Q: The target is a bifunctional 4-hydroxy-2-oxoglutarate aldolase/2-dehydro-3-deoxy-phosphogluconate aldolase from Bacillota: MKQAILTKMMDGGVVAVVRKIDRDKVMQVIEAIVDGGISGIEITLDSDGALDMIREANLAFKGQAVVGAGTVLDAQSANMAIHAGAEFIFSPTMNTETILTANRYGKIVIPGVFTPTEILQAQQAGADLVKIFPASVLGPTFIKDVKGPLAHVNMMPTGGVSLSNTAEYIRAGAAAVGVGGSLLRKDLIAEKRYSELQSLAKQYCDEVQKGRHALVNSN

The starting design is a 94-residue minibinder: MDERLEKLLEKFEEKVKGMSKEEMAEFIKSFIEALNSPEFRELFPYEFVEEIKEDAEEFLEWLENGYLSEEEIKRQAAGYFLAYALMEEYLEEQ

This is the structural model for those sequences.
Amino acid sequence: MKQAILTKMMDGGVVAVVRKIDRDKVMQVIEAIVDGGISGIEITLDSDGALDMIREANLAFKGQAVVGAGTVLDAQSANMAIHAGAEFIFSPTMNTETILTANRYGKIVIPGVFTPTEILQAQQAGADLVKIFPASVLGPTFIKDVKGPLAHVNMMPTGGVSLSNTAEYIRAGAAAVGVGGSLLRKDLIAEKRYSELQSLAKQYCDEVQKGRHALVNSN
Amino acid sequence: MDERLEKLLEKFEEKVKGMSKEEMAEFIKSFIEALNSPEFRELFPYEFVEEIKEDAEEFLEWLENGYLSEEEIKRQAAGYFLAYALMEEYLEEQ
């Protein structure tokens, strides 16, 4: 169960961060990016009506995308999100109680980490993959350097990920990328330009595949 | 890992250890202001700056509302000090 969900979430290689999107648009936005090939949907708990959004999206996109919760700041919030239907828990910090709570329910947990020591501690606490911050200023070289001694840790750079650097992060050894506003552009959403959102989501997925093909061919 | 990067991380971890919540909030506000400056906007891609700014604004909200432990706050703040230092260094090299 958990391993199949992790495989599905990472198959497309992009986790879309859905933060504070208007309730009257959010389901159409998610539909557009799922139709574009994105298979990981993170709904942040600081979004208005987040638990209801998680429940609705989980039902609507079952079998197409994995829906999880982001901005999960403690174990109680993790518990609430899990009972709303979240299949993964993204926490911005390394919080052991949150990790244990997600694992108790067989849910994927993704703590935010900063140093190689934190990466190892998160893995030892049972994290399934780690969010790397600040990915944008450390660049793909950091991922490559950490991946060497921590080869079995799945890493997801987040923050400052764009079309121009996605393939490079994947080539450096990232398992997936987390993408927020550069994918879920406020102008496209405000103007209900859902076909352009779908196209943009496809471009991100294509960049992941480009990185994966380059990695396989160079090995 | 780059020895220089490791030393910078240690420096900022030690720096934030002695900072108050108010001092960290003031730094994050300064960083957000810098991210809006023409210098950073012209040098770094739009989506790059916007995602970092959104992350920093979210952290500021958590800090001001007391959502994180002191340890979590200081760990995150050190990351922002590092991010700002690296971006300024890149700017100065142009």
């Amino acid at each position: 169960m958990k391993q199949a969900i992790l495989t599905k979430m990472m198959d497309g290689g992009v986790v879309a961060v859905v933060r504070k999107i208007d309730r009257d648009k959010v389901m159409q936005v998610i539909e557009a990016i799922v139709d574009g090939g994105i298979s990981g949907i993170e709904i942040t708990l600081d979004s208005d009506g987040a638990l209801d959004m998680i429940r609705e999206a989980n039902l609507a996109f079952k079998g197409q995308a994995v829906v999880g919760a982001g901005t999960v700041l403690d174990a109680q919030s993790a518990n609430m999100a899990i009972h709303a239907g979240a299949e993964f828990i993204f926490s911005p910090t390394m919080n052991t109680e949150t990790i244990l709570t997600a694992n108790r329910y067989g849910k994927i947990v993704i703590p935010g980490v900063f140093t190689p020591t934190e990466i190892l501690q998160a893995q030892q606490a049972g994290a399934d993959l780690v969010k790397i911050f600040p990915a944008s200023v450390l660049g793909p070289t950091f991922i490559k350097d950490v991946k060497g001694p921590l080869a079995h840790v799945n890493m997801m750079p987040t923050g400052g990920v764009s079309l121009s650097n996605t393939a490079e992060y994947i080539r450096a050894g990232a398992a997936a990328v987390g993408v927020g506003g550069s994918l879920l552009r406020k102008d496209l959403i405000a103007e209900k330009r859902y076909s352009e959102l779908q196209s943009l989501a496809k471009q991100y997925c294509d960049e992941v595949q480009k990185g994966r093909h380059a990695l396989v061919n160079s090995n | 890992m780059d020895e220089r990067l490791e030393k910078l991380l240690e420096k900022f971890e030690e720096k934030v250890k002695g900072m108050s919540k108010e001092e960290m909030a003031e730094f994050i506000k300064s960083f957000i202001e810098a991210l809006n400056s023409p210098e950073f906007r012209e040098l770094f891609p739009y989506e790059f700056v916007e995602e970092i700014k959104e992350d920093a604004e979210e952290f500021l909200e958590w800090l001001e509302n007391g959502y994180l432990s002191e340890e979590e706050i200081k760990r995150q703040a050190a990351g922002y000090f590092l991010a700002y230092a690296l971006m300024e260094e890149y700017l100065e090299e142009q």

Where do they meet?

A: The binder's first, fourth and fifth helices cover a loop-rich site. The target offers nonpolar Leu73, Phe114, Phe133 and Val137, polar Thr93, charged Arg19, Asp46 and Glu118, and loop backbone around Gly160. All structures and outcomes here come from a model, so they are plausible but untested predictions.

Q: Each design is compared with the template, the best so far. What about arginine in place of binder Glu54, which grazes target Gly181 and Lys186?

A: Computed binding goes down, and the starting design remains the template. The model cannot place this variant reliably. A positive charge may be unwelcome near target Lys186 and Arg19.

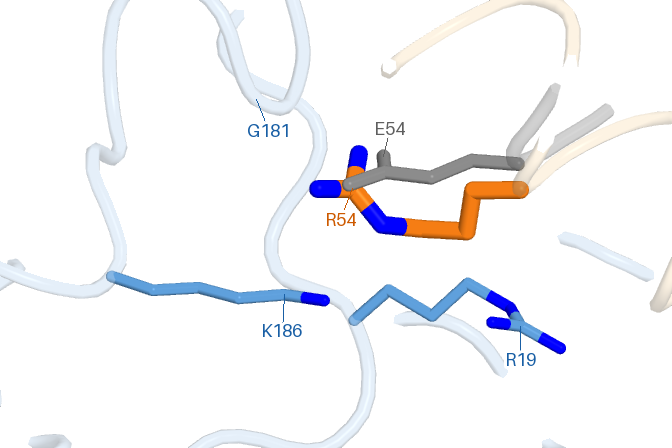
Arginine in place of Glu54, overlaid on the earlier pose near Arg19, Gly181 and Lys186, with the old side chain gray, the new one orange and target residues blue. In every panel, a dashed line is a polar contact in that particular model; the text follows the consensus of the predictions, so the two can differ.

Q: And asparagine in place of Glu58, with arginine in place of Tyr90? Glu58 forms a salt bridge with target Arg19 and a hydrogen bond with Thr71, but lies near Asp46. Tyr90 has no lasting contact.

A: The pair is predicted to be advantageous and is carried forward. Asn58 only brushes Arg19, and Arg90 stays off the target. Relieving repulsion from Asp46 may outweigh the lost bonds, though neither swap is tested alone.

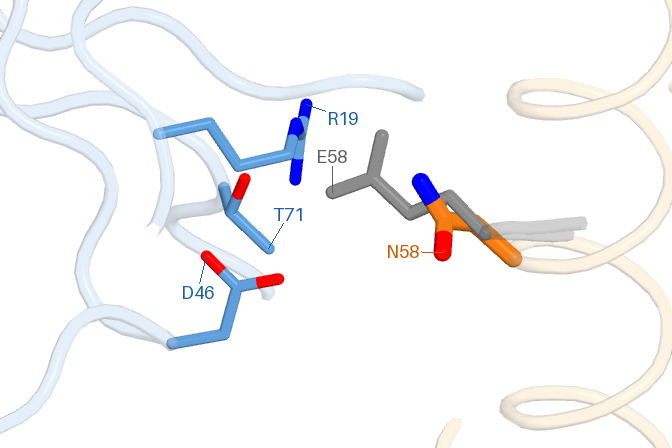
Asparagine in place of Glu58, beside target Arg19, Asp46 and Thr71.

Q: Suppose tryptophan goes in place of Phe48, glutamate in place of Ile52 and valine in place of Glu72. Phe48 rests on target Ser136, Val137, Gly159 and Gly160, Ile52 meets Phe133, and Glu72 hydrogen-bonds to Thr93 and Asn95.

A: Computed binding falls sharply, so the template stays. No dependable pose emerges. Extra bulk, a charge beside an aromatic ring and lost hydrogen bonds could each contribute.

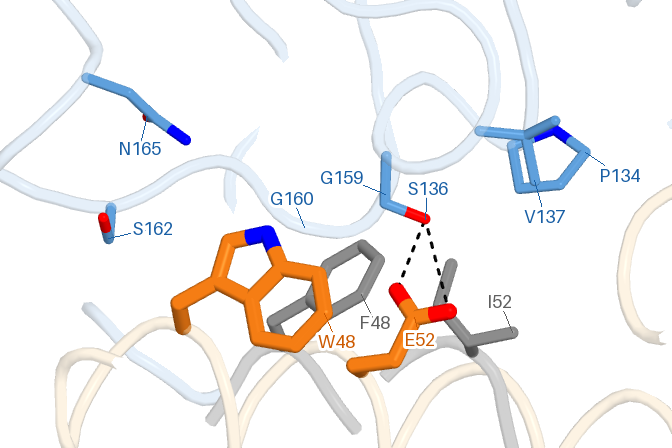
Tryptophan in place of Phe48 and glutamate in place of Ile52, near target Pro134, Ser136, Val137 and Gly160.

Q: How about tyrosine in place of Glu51, threonine in place of Glu72 and valine in place of Arg75? Glu51 bonds to the target's Gly160 backbone, Glu72 to Thr93 and Asn95, and Arg75 lies against Glu118.

A: This design is far inferior by the score and is dropped. Its placement is uncertain. Tyrosine may crowd the glycine loop, while the shorter side chains may fall short of their partners.

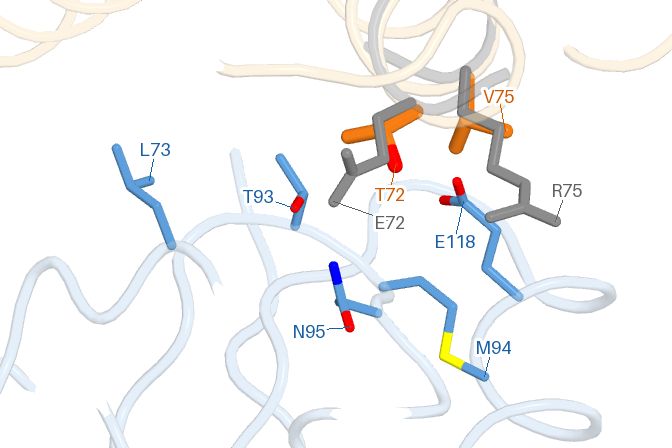
Threonine in place of Glu72 and valine in place of Arg75, overlaid on the earlier pose near target Thr93, Asn95 and Glu118.

Q: Binder Trp62 covers target Thr71, Leu73 and Pro92. What does methionine in its place do?

A: It is predicted to weaken binding, so tryptophan stays. Met62 merely skims Thr71, and binder Ile52 loses Phe133. A slender chain probably cannot cover this patch as a broad ring does.

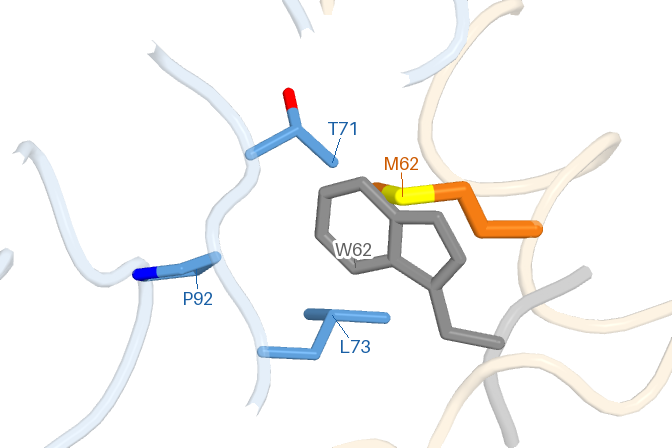
Methionine in place of Trp62, facing target Thr71, Leu73 and Pro92.

Q: What of tyrosine in place of Leu68, a binder loop residue lightly touching target Leu73 and Thr93?

A: The swap is predicted to be damaging and is left behind. The ring may be too bulky here, but without a trustworthy pose that is a guess.

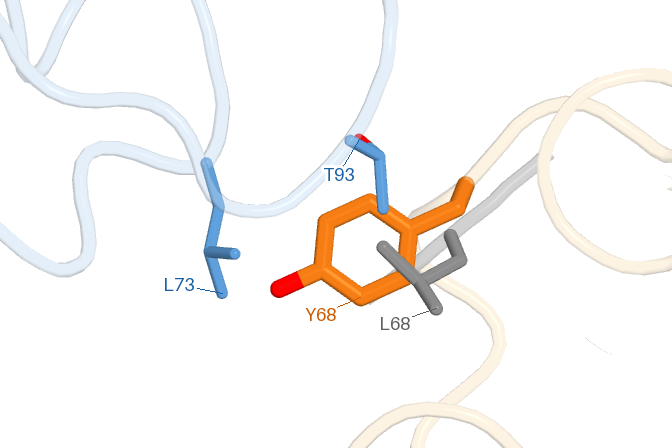
Tyrosine in place of Leu68, overlaid on the earlier pose by target Leu73 and Thr93.

Q: And glutamine in place of Arg75, which leans on target Glu118?

A: Computed binding goes up, making this the template. Gln75 still meets Glu118. Elsewhere, binder Met1 regains target Phe142 and Glu51 bonds to the Gly181 backbone, while Ile52 leaves Phe133. A shorter polar side chain may let the binder settle more comfortably.

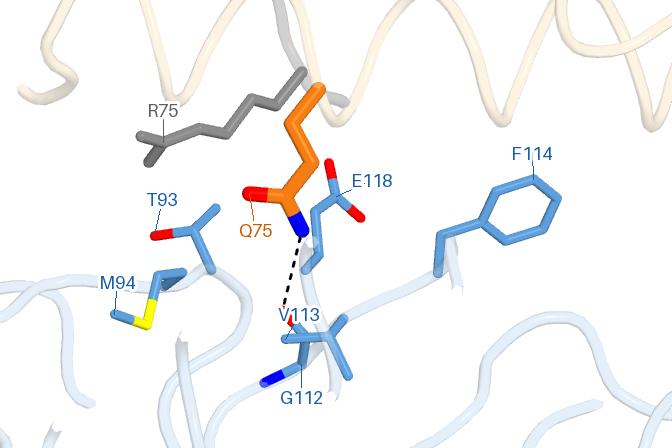
Glutamine in place of Arg75, among target Thr93, Met94, Gly112 and Glu118.

Q: Consider tyrosine in place of Asp2, phenylalanine in place of Glu54 and methionine in place of Leu68. Asp2's backbone bonds to target Asp145, Glu54 now forms a salt bridge with Arg19, and Leu68 brushes Leu73 and Thr93.

A: Together they are predicted to weaken binding greatly, and none is kept. Tyr2 reaches target Pro116, Phe142, Asp145 and Val146, Phe54 lies against Arg19, and Met68 against Leu73. However, the salt bridge disappears, binder Met1 loses Pro116 and Phe142, and Glu72 loses its Thr93 bond. The new contacts apparently cannot repay these losses.

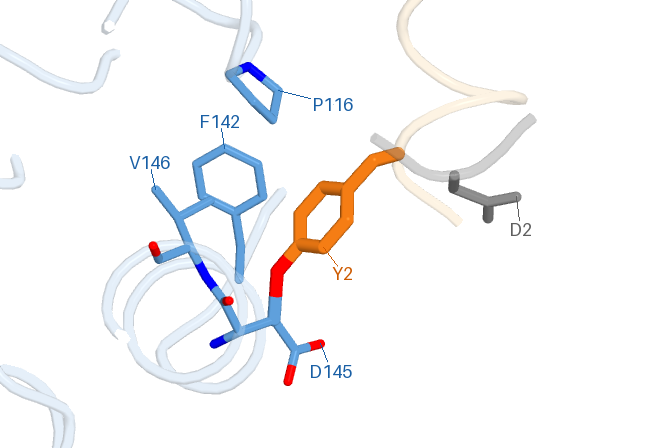
Tyrosine in place of Asp2 near target Pro116, Phe142, Asp145 and Val146, with the old binder overlaid on the new pose.

Q: Leu9, in the binder's first helix, touches target Phe114 and Thr115. How does isoleucine fare in its place?

A: It is superior by the score and joins the template. Ile9 keeps Thr115, though not Phe114 in this pose. The contacts do not explain the gain.

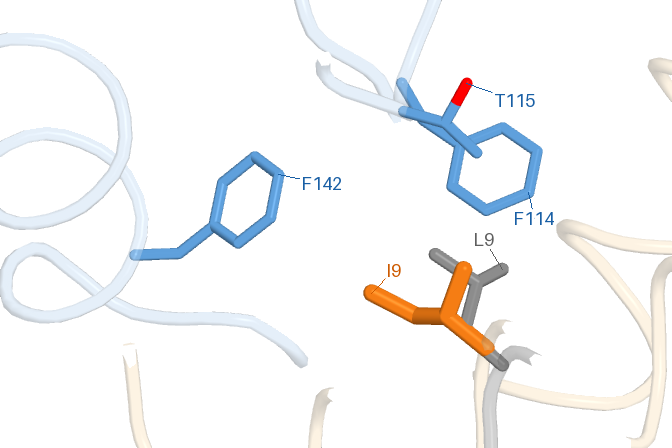
Isoleucine in place of Leu9, near target Phe114, Thr115 and Phe142.

Q: What happens with tyrosine in place of Phe48, lysine in place of Glu51 and proline in place of Ala83? Phe48 meets target Ser136 and Val137, Glu51 bonds to the Gly160 and Gly181 backbone, and Ala83 sits against Pro134 and Val137.

A: The combination is predicted to be severely damaging, leaving the template unchanged. The model finds no convincing arrangement. Lysine cannot accept hydrogen bonds from backbone amides, and proline may distort the fifth helix, but the blame cannot be divided.

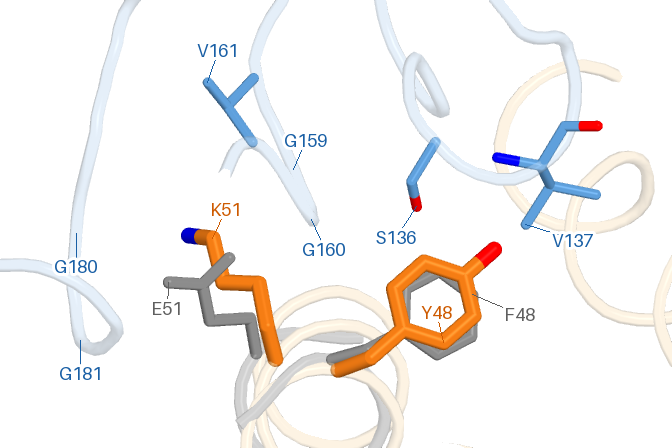
Lysine in place of Glu51 and tyrosine in place of Phe48, overlaid on the earlier pose near target Ser136, Val137, Gly160 and Gly181.

Q: And alanine in place of Leu5, tyrosine in place of Glu72 and glycine in place of Ala83? Leu5 touches target Phe142, Glu72 bonds to Thr93 and Asn95, and Ala83 meets Pro134 and Val137.

A: Computed binding drops steeply, and the design is set aside. Its pose is unresolved. Two swaps remove nonpolar surface and the other removes a hydrogen-bonding carboxylate, so several losses may add up.

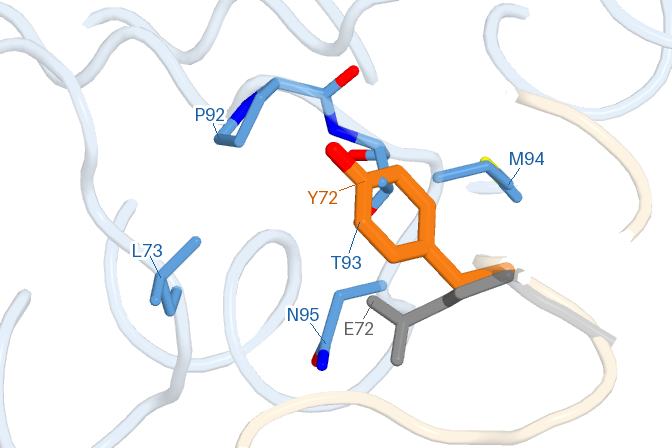
Tyrosine in place of Glu72, overlaid on the earlier pose near target Thr93 and Asn95.

Q: What about methionine in place of Phe48, valine in place of Ala78 and leucine in place of Tyr80? Phe48 rests on target Ser136 and Val137, Ala78 grazes Phe114, and Tyr80 contacts Phe133.

A: These swaps are predicted to strengthen binding, and all enter the template. Each keeps its partners, and binder Gln75 gains a hydrogen bond to the target's Met94 backbone. Trading rings for flexible nonpolar chains may ease the fit, though no single swap can be credited.

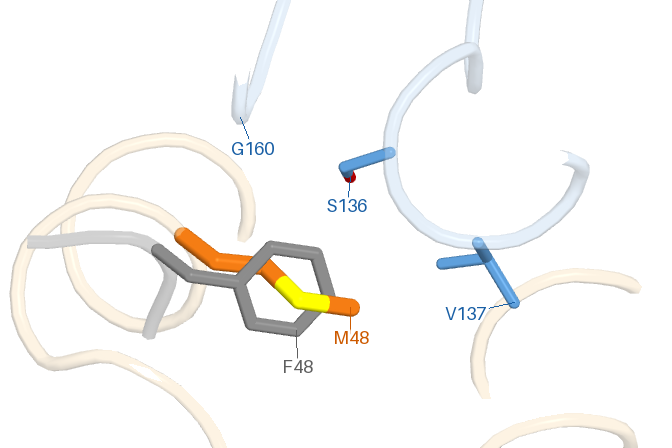
Methionine in place of Phe48, by target Ser136, Val137 and Gly160.

Q: Take aspartate in place of Glu51, glutamate in place of Asp55 and valine in place of Gln76. Glu51 touches target Gly159 and bonds to the Gly160 and Gly181 backbone. Asp55 meets Phe133, and Gln76 touches Thr93 and bonds to the Pro92 backbone.

A: Computed binding rises, and this becomes the template. Asp51 nestles against Gly159 and Gly160, keeping the Gly160 bond. Glu55 stays on Phe133, which binder Leu80 leaves, and Val76 only skims Thr93. A shorter acid may fit the loop more snugly, but the gain belongs to the set.

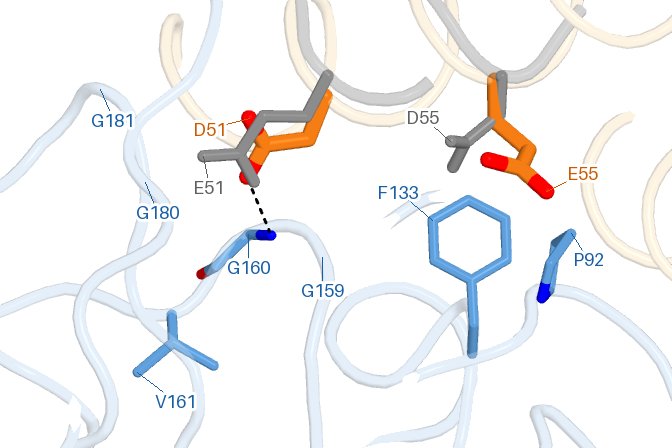
Aspartate in place of Glu51 and glutamate in place of Asp55, near target Phe133, Gly159, Gly160 and Gly181.

Q: Binder Glu3 has no persistent target contact. What does proline do in its place?

A: It is predicted to be tolerated, without a clear gain, so the template stands. Pro3 also stays off the target, while binder Val78 moves against Phe114. Proline often fits at the start of a helix, as it probably does here.

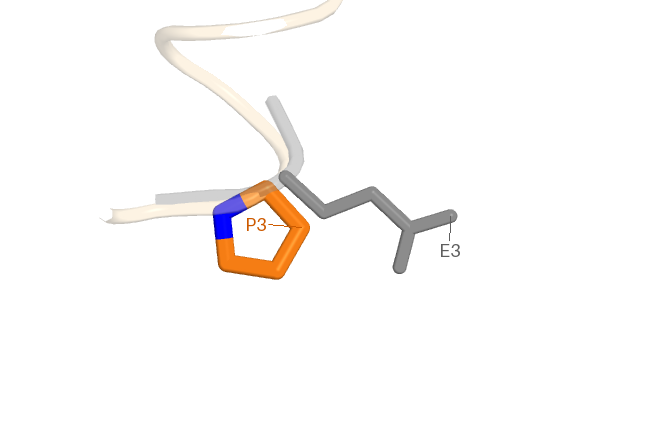
Proline in place of Glu3, with no target residue close enough to draw.

Q: How about serine in place of Glu72, arginine in place of Gln75 and arginine in place of Leu82? Glu72 bonds to target Thr93 and Asn95. Gln75 touches Thr93 and Glu118 and bonds to the Met94 and Gly112 backbone, and Leu82 lies on Phe114.

A: The result is far inferior by the score and is not kept. Ser72 bonds only to Thr93. Arg75 gains a salt bridge with Glu118 and a bond to Gln121 but loses the backbone bonds. Arg82 just grazes the largely nonpolar patch around Phe114, and binder Met1, Leu5 and Ile9 lose contacts there. A charge on that patch may pry the first helix away.

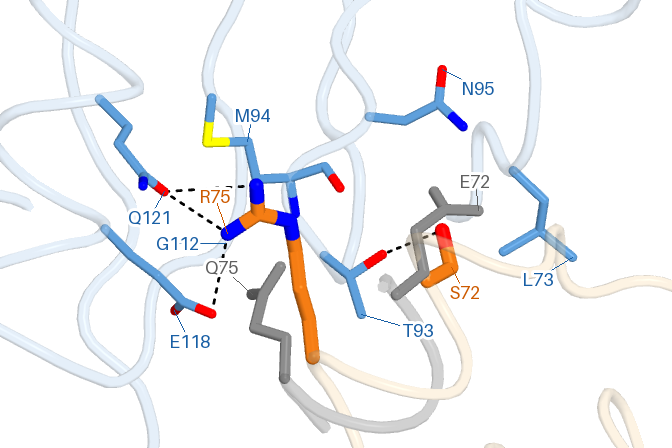
Arginine in place of Gln75 and serine in place of Glu72, near target Thr93, Asn95, Glu118 and Gln121.

Q: And leucine in place of Lys11, asparagine in place of Glu47 and glutamine in place of Tyr67? Lys11 has no regular partner, Glu47 touches target Ser182, and Tyr67 touches Leu73.

A: Computed binding is about level, so the template holds. Leu11 remains free of the target, Asn47 bonds to the Val161 backbone, and Gln67 keeps Leu73. These positions seem permissive, unless their effects cancel.

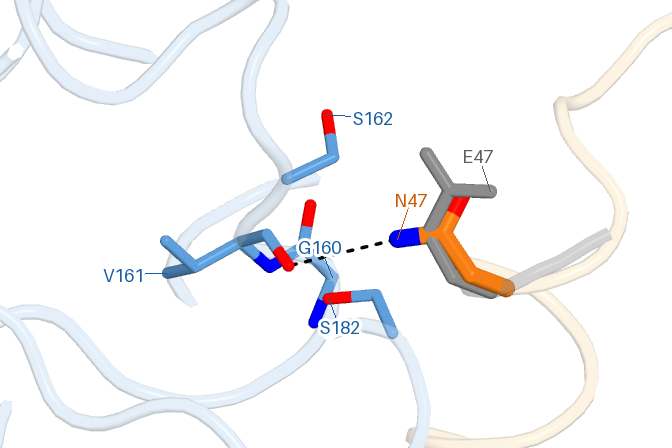
Asparagine in place of Glu47, near target Val161, Ser162 and Ser182.

Q: What of isoleucine in place of Leu82, which contacts target Phe114, and histidine in place of Tyr84, which has no stable contact?

A: The pair is predicted to be tolerated but brings no clear benefit and is not adopted. Ile82 keeps Phe114, and His84 stays clear. Binder Ile52 gains target Pro134 while Ile9 loses Phe114. A similar nonpolar side chain probably does the same job at position 82.

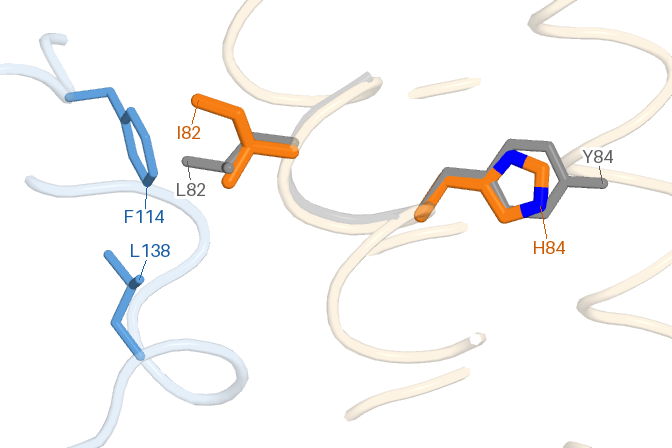
Isoleucine in place of Leu82 and histidine in place of Tyr84, with target Phe114 and Leu138.

Q: Which design is best overall?

A: The template that gained Asp51, Glu55 and Val76. It also carries Ile9, Met48, Asn58, Gln75, Val78, Leu80 and Arg90. It is far superior to the start by the score, and its interface is predicted with confidence.

Its sequence is: MDERLEKLIEKFEEKVKGMSKEEMAEFIKSFIEALNSPEFRELFPYEMVEDIKEEAENFLEWLENGYLSEEEIKQVAVGLFLAYALMEERLEEQ

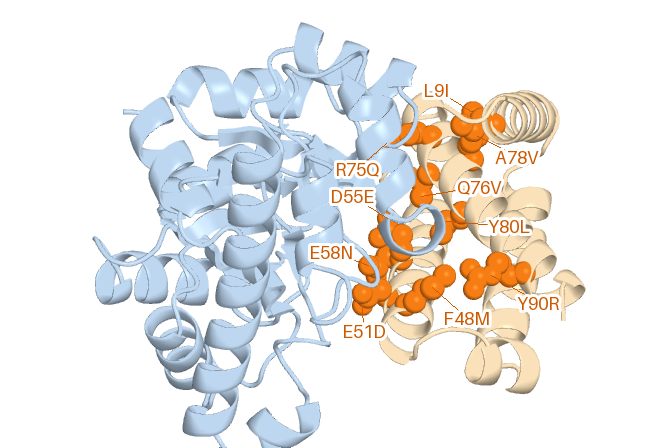
The final complex, with the target pale blue, the binder pale orange and side chains that differ from the start as orange spheres.

Q: What does this target want from a binder?

A: The predictions favor nonpolar cover. Binder Met1, Leu5, Ile9 and Leu82 meet the target's Phe114 and Phe142 region, while Met48, Ile52, Ala83, Leu86 and Met87 surround Val137. Position 62 favors tryptophan's broad ring over target Thr71, Leu73 and Pro92.

They also favor well-placed polar groups: an acid at binder position 51 for the target's Gly160 backbone, glutamate at 54 for Arg19, glutamate at 72 for Thr93 and Asn95, and glutamine at 75 for the Met94 and Gly112 backbone. Neutral asparagine at 58 appears to suit the neighborhood of Asp46.

Single swaps argue against arginine at binder position 54, methionine at 62 and tyrosine at 68. Less certainly, because these came in combinations, the predictions disfavor replacing Glu72, enlarging Phe48, putting lysine or tyrosine at 51, placing a charge at 52 or 82, and using proline or glycine at 83.